An aspartate sits on a helix of a bacterial DUF5678 domain-containing protein, and side chains from both CDR1 and CDR2 of a designed nanobody converge on it. That bacterial protein is our target. The rest of the site takes in hydrophobic helix residues, a short strand and some polar loops.

The target sequence: MTDKKRFLEKNSILIKEFDRYVLEHPAFANKIPDNALVVMHLEGDDEFNNWAKETAQSVAEKDNPIVYVTITELKPVRSRIEKLKLELAA

The starting nanobody: EVQLVESGGGVVQPGRSLRLSCAASGFTFSDYYMHWVRQAPGKGLEWIGNIGTIGGTNYNPSLKSLVTISRDDSTNTLYLQMNSLRAEDTAIYYCARSLGFIGKSPSPGVLDYWGKGTLVTVSS

Modelled complex:
Amino acid sequence: MTDKKRFLEKNSILIKEFDRYVLEHPAFANKIPDNALVVMHLEGDDEFNNWAKETAQSVAEKDNPIVYVTITELKPVRSRIEKLKLELAA
Amino acid sequence: EVQLVESGGGVVQPGRSLRLSCAASGFTFSDYYMHWVRQAPGKGLEWIGNIGTIGGTNYNPSLKSLVTISRDDSTNTLYLQMNSLRAEDTAIYYCARSLGFIGKSPSPGVLDYWGKGTLVTVSS
């Protein structure tokens, strides 16, 4: 069972989405305490959320407030192709 | 397994610029926040700044105008550009990683792997 690897991969996806969100919403960053350890949760995935909580608690120190960010909905994955051209070889 | 190797240190004259590198291996570099931390002789650790997974940077306010952090995920390399170096910038410079978003001034325990450091000496 590769739960740890699967959870790390999911965490990376969610962190990247959160980083993009914060770049698009700079006022939101002001709500996050300095030295905060941000923990990603995904609504409906209890296994991942428990892993993320336990992982954060294992490394957090007294001066690191833990902030949970629960993503309740992600947009579906879509192709990045804006335009294409189909050519048949003659 | 996980390795972080700093390079580019040495003796440099005041007023000059220097770019440090940190080569990463043994983990998926693009998934982690990367940090620079320094320690001047006889002093404690001073966090310089970090760079996030999509390139957002945070800096120690006292150093913000003097440094630039960048990363190249295609070569697994973290960079620190330092300008207008002064004698007080003499220190061992470390790179380190963390999982997740950390705002400013992370505690050392949050940085789970550290390089061995590279010495920068600013001297006339």

Structures and effects alike come from computational prediction, and none has been confirmed by experiment. Numbering runs sequentially along each chain and follows no antibody scheme.

The aspartate is target D19. It forms hydrogen bonds with binder Y33 and T53, with binder I54 resting alongside. Nearby, binder D31 makes a salt bridge to target K16, while CDR3 reaches the target's strand at L37 and V38 and its loop at E61 and N64. Each mutant is built on, and compared with, the parent sequence, meaning the best design so far.

G109->F, in CDR3, is expected to reduce affinity. The glycine's backbone forms a hydrogen bond with target E61, whereas the phenylalanine cannot be placed reliably. A bulky ring may be hard to accommodate here, though the uncertain structure makes that a guess. The glycine stays.

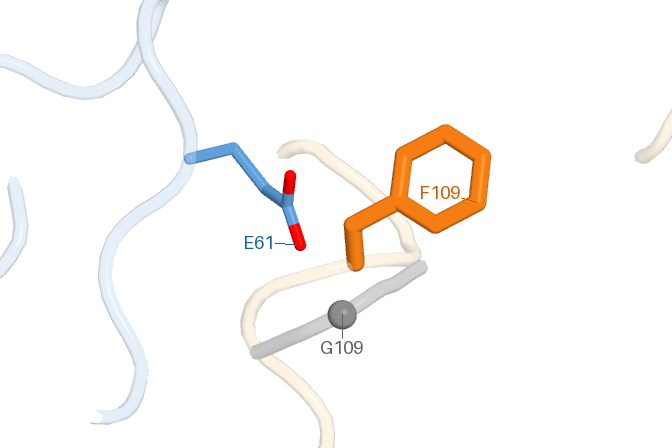
G109->F beside target E61, with the old side chain in gray, the new one in orange and target residues in blue. Only one of the repeated predictions is pictured each time, with dashes for its possible hydrogen bonds; the text counts only contacts that most of the models share.

With F101->L, also in CDR3, predicted affinity is about the same. The phenylalanine nestles against target F18, I32 and V38 and pairs its backbone with that of V38, while leucine only grazes A36, L37 and V38. The contacts do not explain why this loss costs so little, and the parent sequence keeps F101.

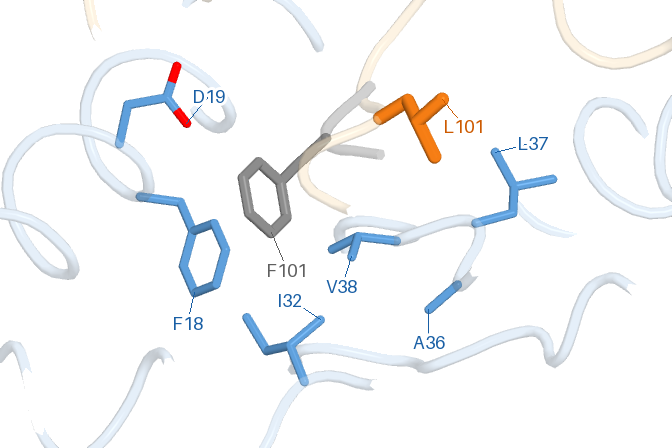
F101->L among target F18, I32, A36, L37 and V38.

The modelled interface improves greatly with G100->Y. This CDR3 glycine only brushes target I15 and V38. Tyrosine lies against L37 and V39 on the target's strand and A56 on a helix, and it forms a hydrogen bond to the A56 backbone. Binder Y33 also gains contact with target I15, and binder I102 with target N35 and A36. The ring probably covers hydrophobic surface that glycine leaves unused, with the hydrogen bond helping to hold it in place. Y100 joins the parent sequence.

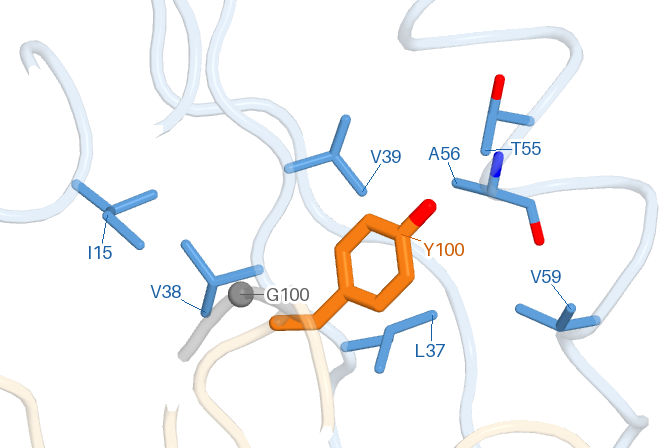
G100->Y with target L37, V38, V39, A56 and V59.

Predicted affinity is lower for I102->L in CDR3. In the parent sequence, isoleucine now touches target loop residues N35, A36 and N64. Leucine leans on target L37 instead, and binder S107 loses its backbone hydrogen bond to target N64, although some contacts appear elsewhere. The side chains are equal in size, so the position of the branch probably matters. I102 is retained.

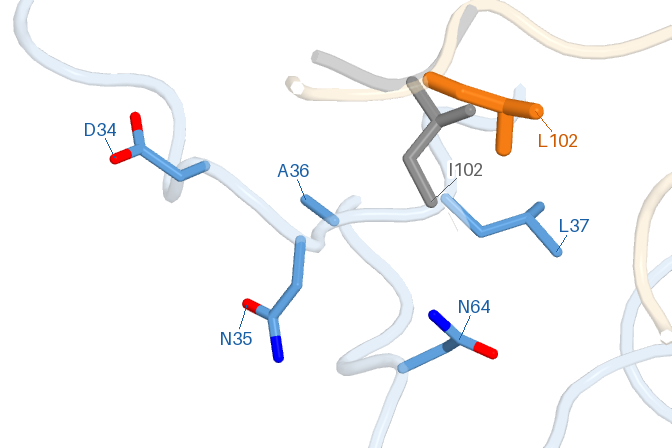
I102->L near target N35, A36, L37 and N64.

G103->K, one step along CDR3, is expected to enhance affinity. Glycine offers a backbone hydrogen bond to target D34. Lysine replaces it with a salt bridge to D34, lies along I32 and D34, and forms hydrogen bonds to the target backbone at A29 and I32. An acidic side chain near backbone carbonyls is a natural home for a long, positively charged residue, which plausibly explains the gain. K103 is carried forward.

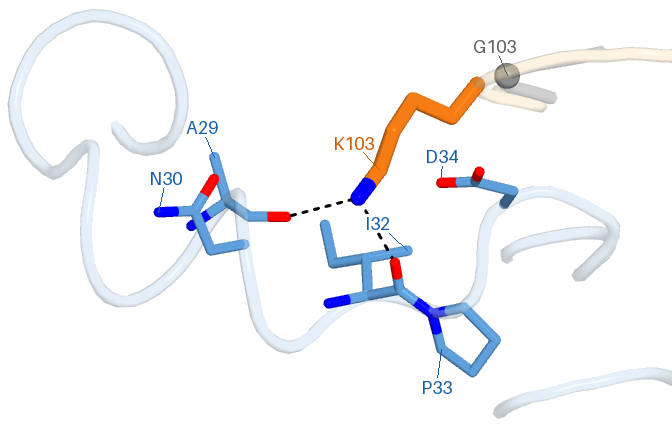
G103->K with target A29, I32 and D34.

In CDR2, G56->R makes the modelled interface deteriorate sharply. Glycine is only just within reach of target L23, and arginine does no more than skim V22 and L23. Meanwhile binder T53 loses target I15, and binder I102 loses target A36 and N64. A large charged group with no partner beside a hydrophobic patch may shift how the nanobody sits. The mutation is dropped.

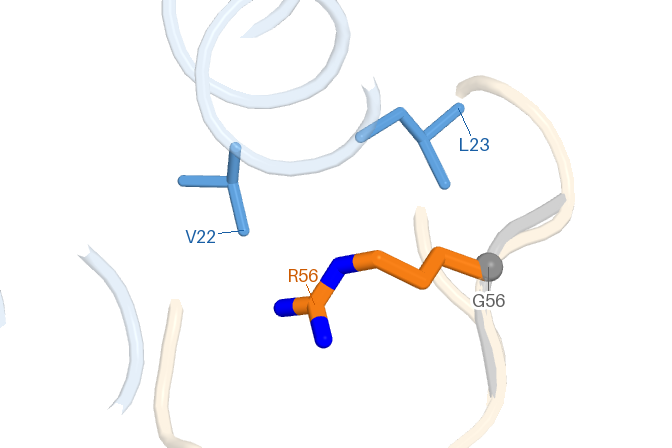
G56->R beside target V22 and L23.

For K104->G in CDR3, predicted affinity is higher. The lysine rests against target D34 without forming a salt bridge, and glycine preserves the backbone hydrogen bond to that residue. Binder F101 gains contact with target V22, while some contacts with target V59, E61 and N64 disappear. This exchange does not clearly explain the gain, though glycine's flexibility may let the loop settle more comfortably. The parent sequence takes on G104.

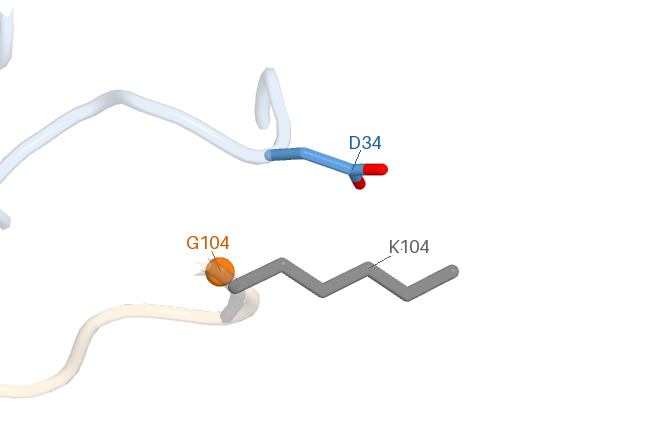
K104->G next to target D34.

P106->A is expected to reduce affinity substantially. Neither residue has more than a glancing contact with target N64, but other interactions rearrange. Binder I102 loses target A36 and N64, and binder T53 loses target I15, while binder S105, G109 and V110 pick up contacts. Proline restricts backbone motion, so its likely job is to shape CDR3 for its neighbours. It remains in place.

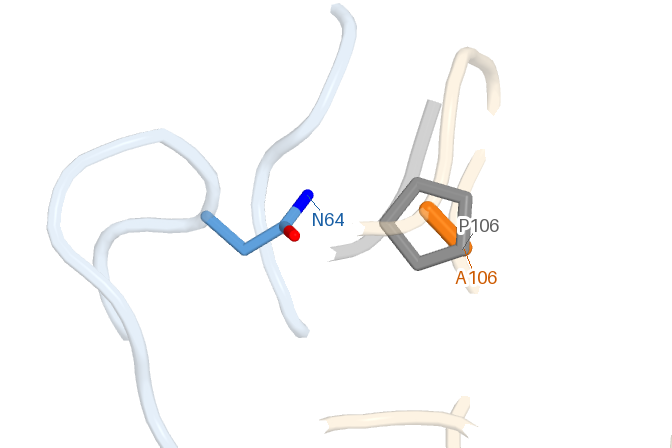
P106->A near target N64.

S107->T leaves predicted affinity essentially unchanged. At this CDR3 position, both residues sit against target E61 and bond to target N64 through backbone and side chain. Threonine preserves the hydroxyl, and its extra methyl group seems to add nothing, so the serine stays.

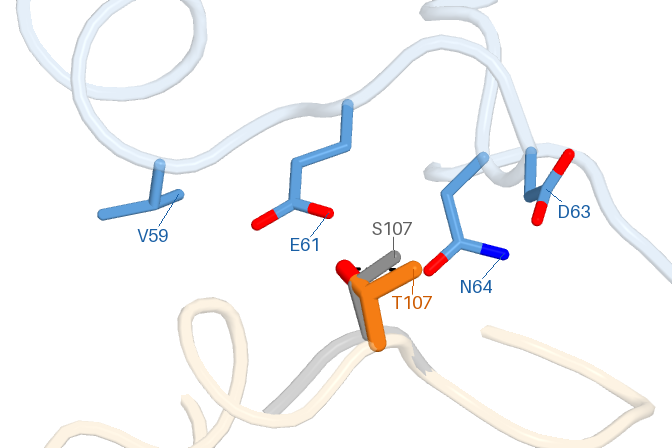
S107->T with target V59, E61, D63 and N64.

The CDR1 mutation Y33->G makes little difference to the modelled interface overall. Tyrosine touches target I15 and D19 and forms a hydrogen bond with D19, whereas glycine has no consistent contact. Further contacts are lost elsewhere, but binder L99 gains a backbone hydrogen bond to target N11 and binder Y100 reaches target V59. These may compensate, though the contacts alone cannot settle it. The parent sequence keeps Y33.

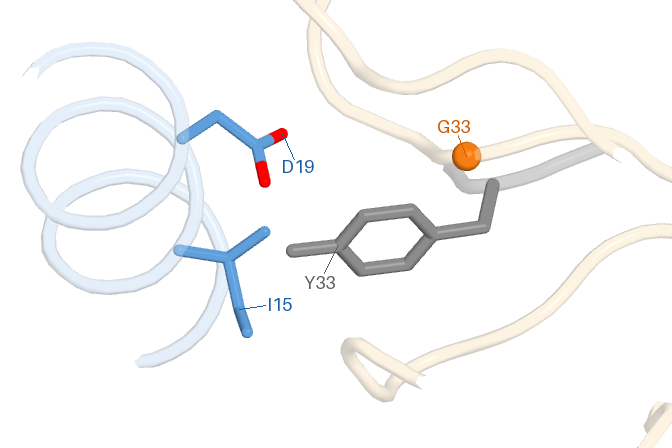
Y33->G facing target I15 and D19.

Predicted affinity is much lower with K103->Y. The ring still reaches target A29 and I32, and the backbone pairs with target N35, but the salt bridge to D34 and the hydrogen bonds to A29 and I32 are gone. Binder F101 also loses target V22 and I32. Covering this loop apparently cannot substitute for matching its charge and polarity, and the mutant is set aside.

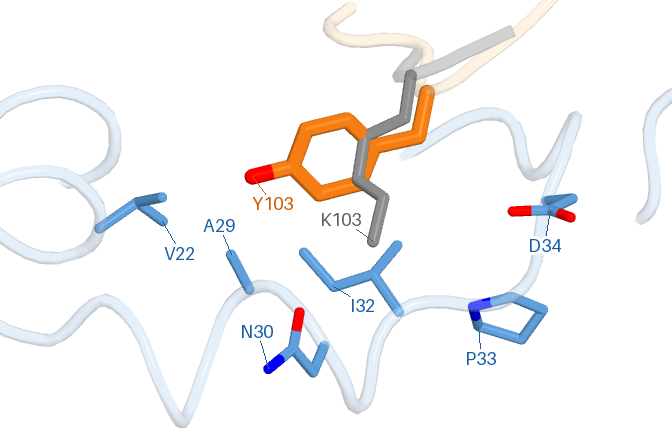
K103->Y among target V22, A29, I32 and D34.

With K103->S, the modelled interface deteriorates. Serine makes only faint contact along target P33 to A36, and binder G104 loses its backbone hydrogen bond to target D34. A short, neutral side chain seems unable to reproduce the lysine's interactions, even though it is polar. K103 stays.

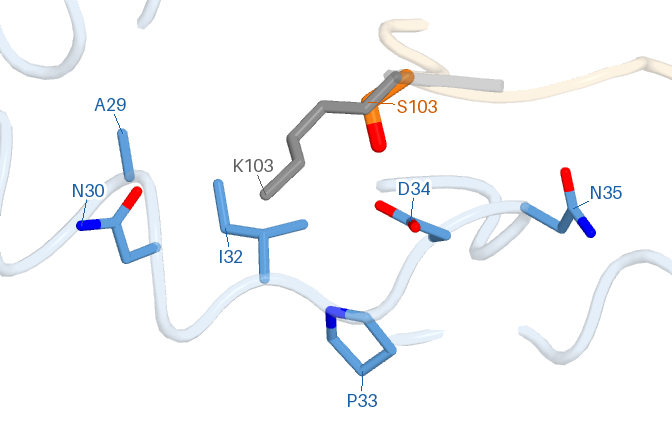
K103->S with target A29, I32, P33, D34 and N35.

I102->P is expected to reduce affinity strongly. Where isoleucine meets target N35, A36 and N64, proline has no lasting contact. Its neighbours suffer too, as binder F101 loses its backbone hydrogen bond to target V38 and binder Y100 loses target V39. Proline's rigid ring probably distorts the stretch of CDR3 that runs along the target's strand. The mutation is not kept.

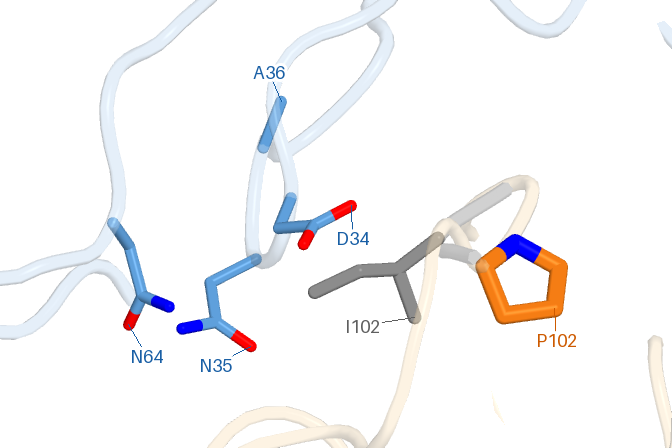
I102->P near target D34, N35, A36 and N64.

Predicted affinity holds steady with L99->P, earlier in CDR3. Leucine's contact with target L8 gives way to a backbone hydrogen bond with target N11, and binder Y100 trades target V39 for V59. Gains and losses appear to balance, and the parent sequence retains the leucine.

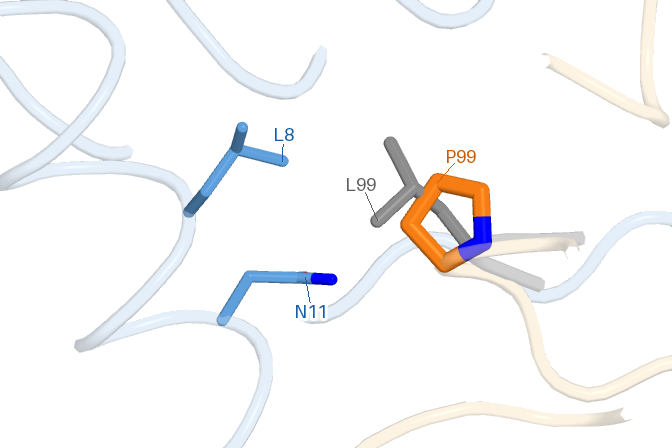
L99->P beside target L8 and N11.

G109->N has no appreciable effect on predicted affinity. In the current parent sequence, glycine only brushes target V59. Asparagine makes fuller contact with V59 and forms a hydrogen bond to target E61. Such bonds compete with water, which may be why this one brings no net benefit. The position seems to tolerate a modest polar group better than the earlier phenylalanine, but G109 remains.

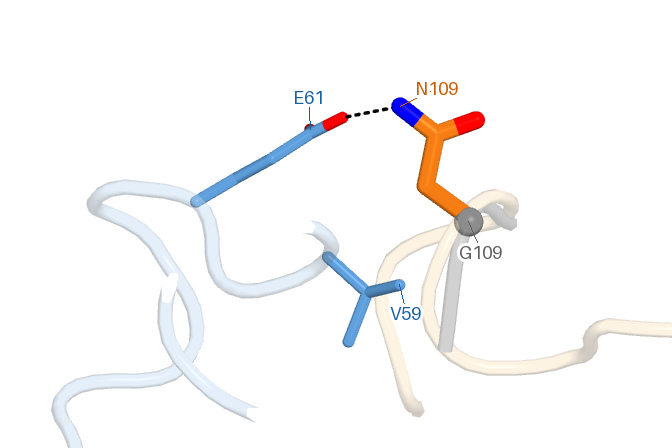
G109->N with target V59 and E61.

The modelled interface deteriorates markedly with T53->I in CDR2. Threonine touches target I15 and bonds to target D19 through both backbone and hydroxyl. Isoleucine keeps the backbone bond but has no hydroxyl, and it contacts target K16 instead of I15. Binder I54 gains a backbone bond to D19, while CDR3 loses contacts with target D34 and N64. Placing a hydrocarbon where the aspartate had a polar partner is the likely cost. T53 is kept.

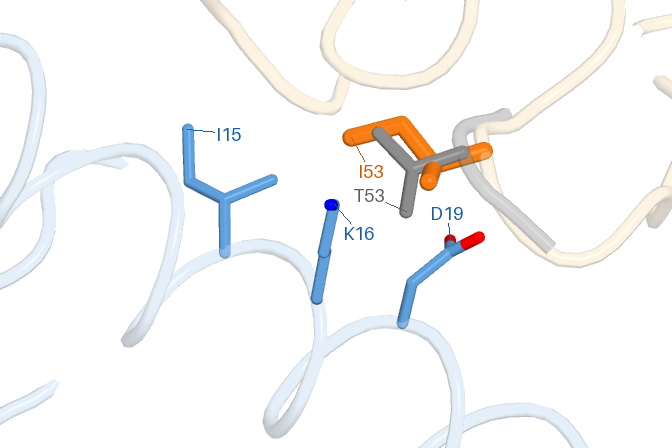
T53->I facing target I15, K16 and D19.

For K103->H, predicted affinity is far lower. Histidine makes only a backbone hydrogen bond with target N35, giving up the lysine's interactions with A29, I32 and D34. Binder F101 loses target V22, and binder G104 loses its bond to target D34. Shorter than lysine and mostly uncharged at neutral pH, histidine probably lacks what tyrosine, serine and glycine also lack here: a positive charge on a long, flexible arm. The lysine is retained.

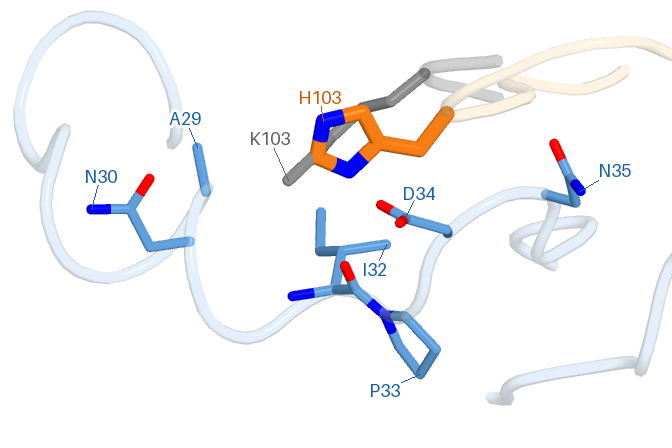
K103->H among target A29, I32, D34 and N35.

The best design overall is G100->Y/G103->K/K104->G. Its predicted affinity is much higher than that of the starting nanobody, and its interface is modelled with confidence.

Its sequence: EVQLVESGGGVVQPGRSLRLSCAASGFTFSDYYMHWVRQAPGKGLEWIGNIGTIGGTNYNPSLKSLVTISRDDSTNTLYLQMNSLRAEDTAIYYCARSLYFIKGSPSPGVLDYWGKGTLVTVSS

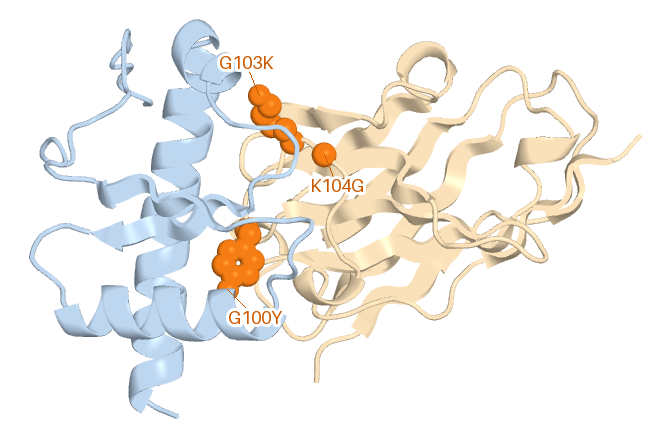
The whole final complex, with the target in pale blue, the binder in pale orange and the side chains that differ from the start as orange spheres.

Against this target, the predictions favor a CDR3 that matches both the hydrophobic strand and the acidic loop leading into it. That means tyrosine at binder position 100 to cover target L37, V39 and A56, isoleucine at 102 against target N35, A36 and N64, and lysine at 103 to reach target D34 and the nearby backbone. Glycine at 104 and proline at 106 are favored too, probably for the shape they give the loop. In CDR2, threonine at 53 supplies a hydroxyl for target D19.

Some contacts matter less than they appear to, since Y33->G, L99->P, F101->L, S107->T and G109->N are each about neutral in the predictions when made alone. The binder changes to avoid, on the same computed evidence, are arginine at 56, phenylalanine at 109, leucine or proline at 102, alanine at 106, a hydrophobic replacement such as isoleucine at 53, and the loss of the long, positively charged side chain at 103.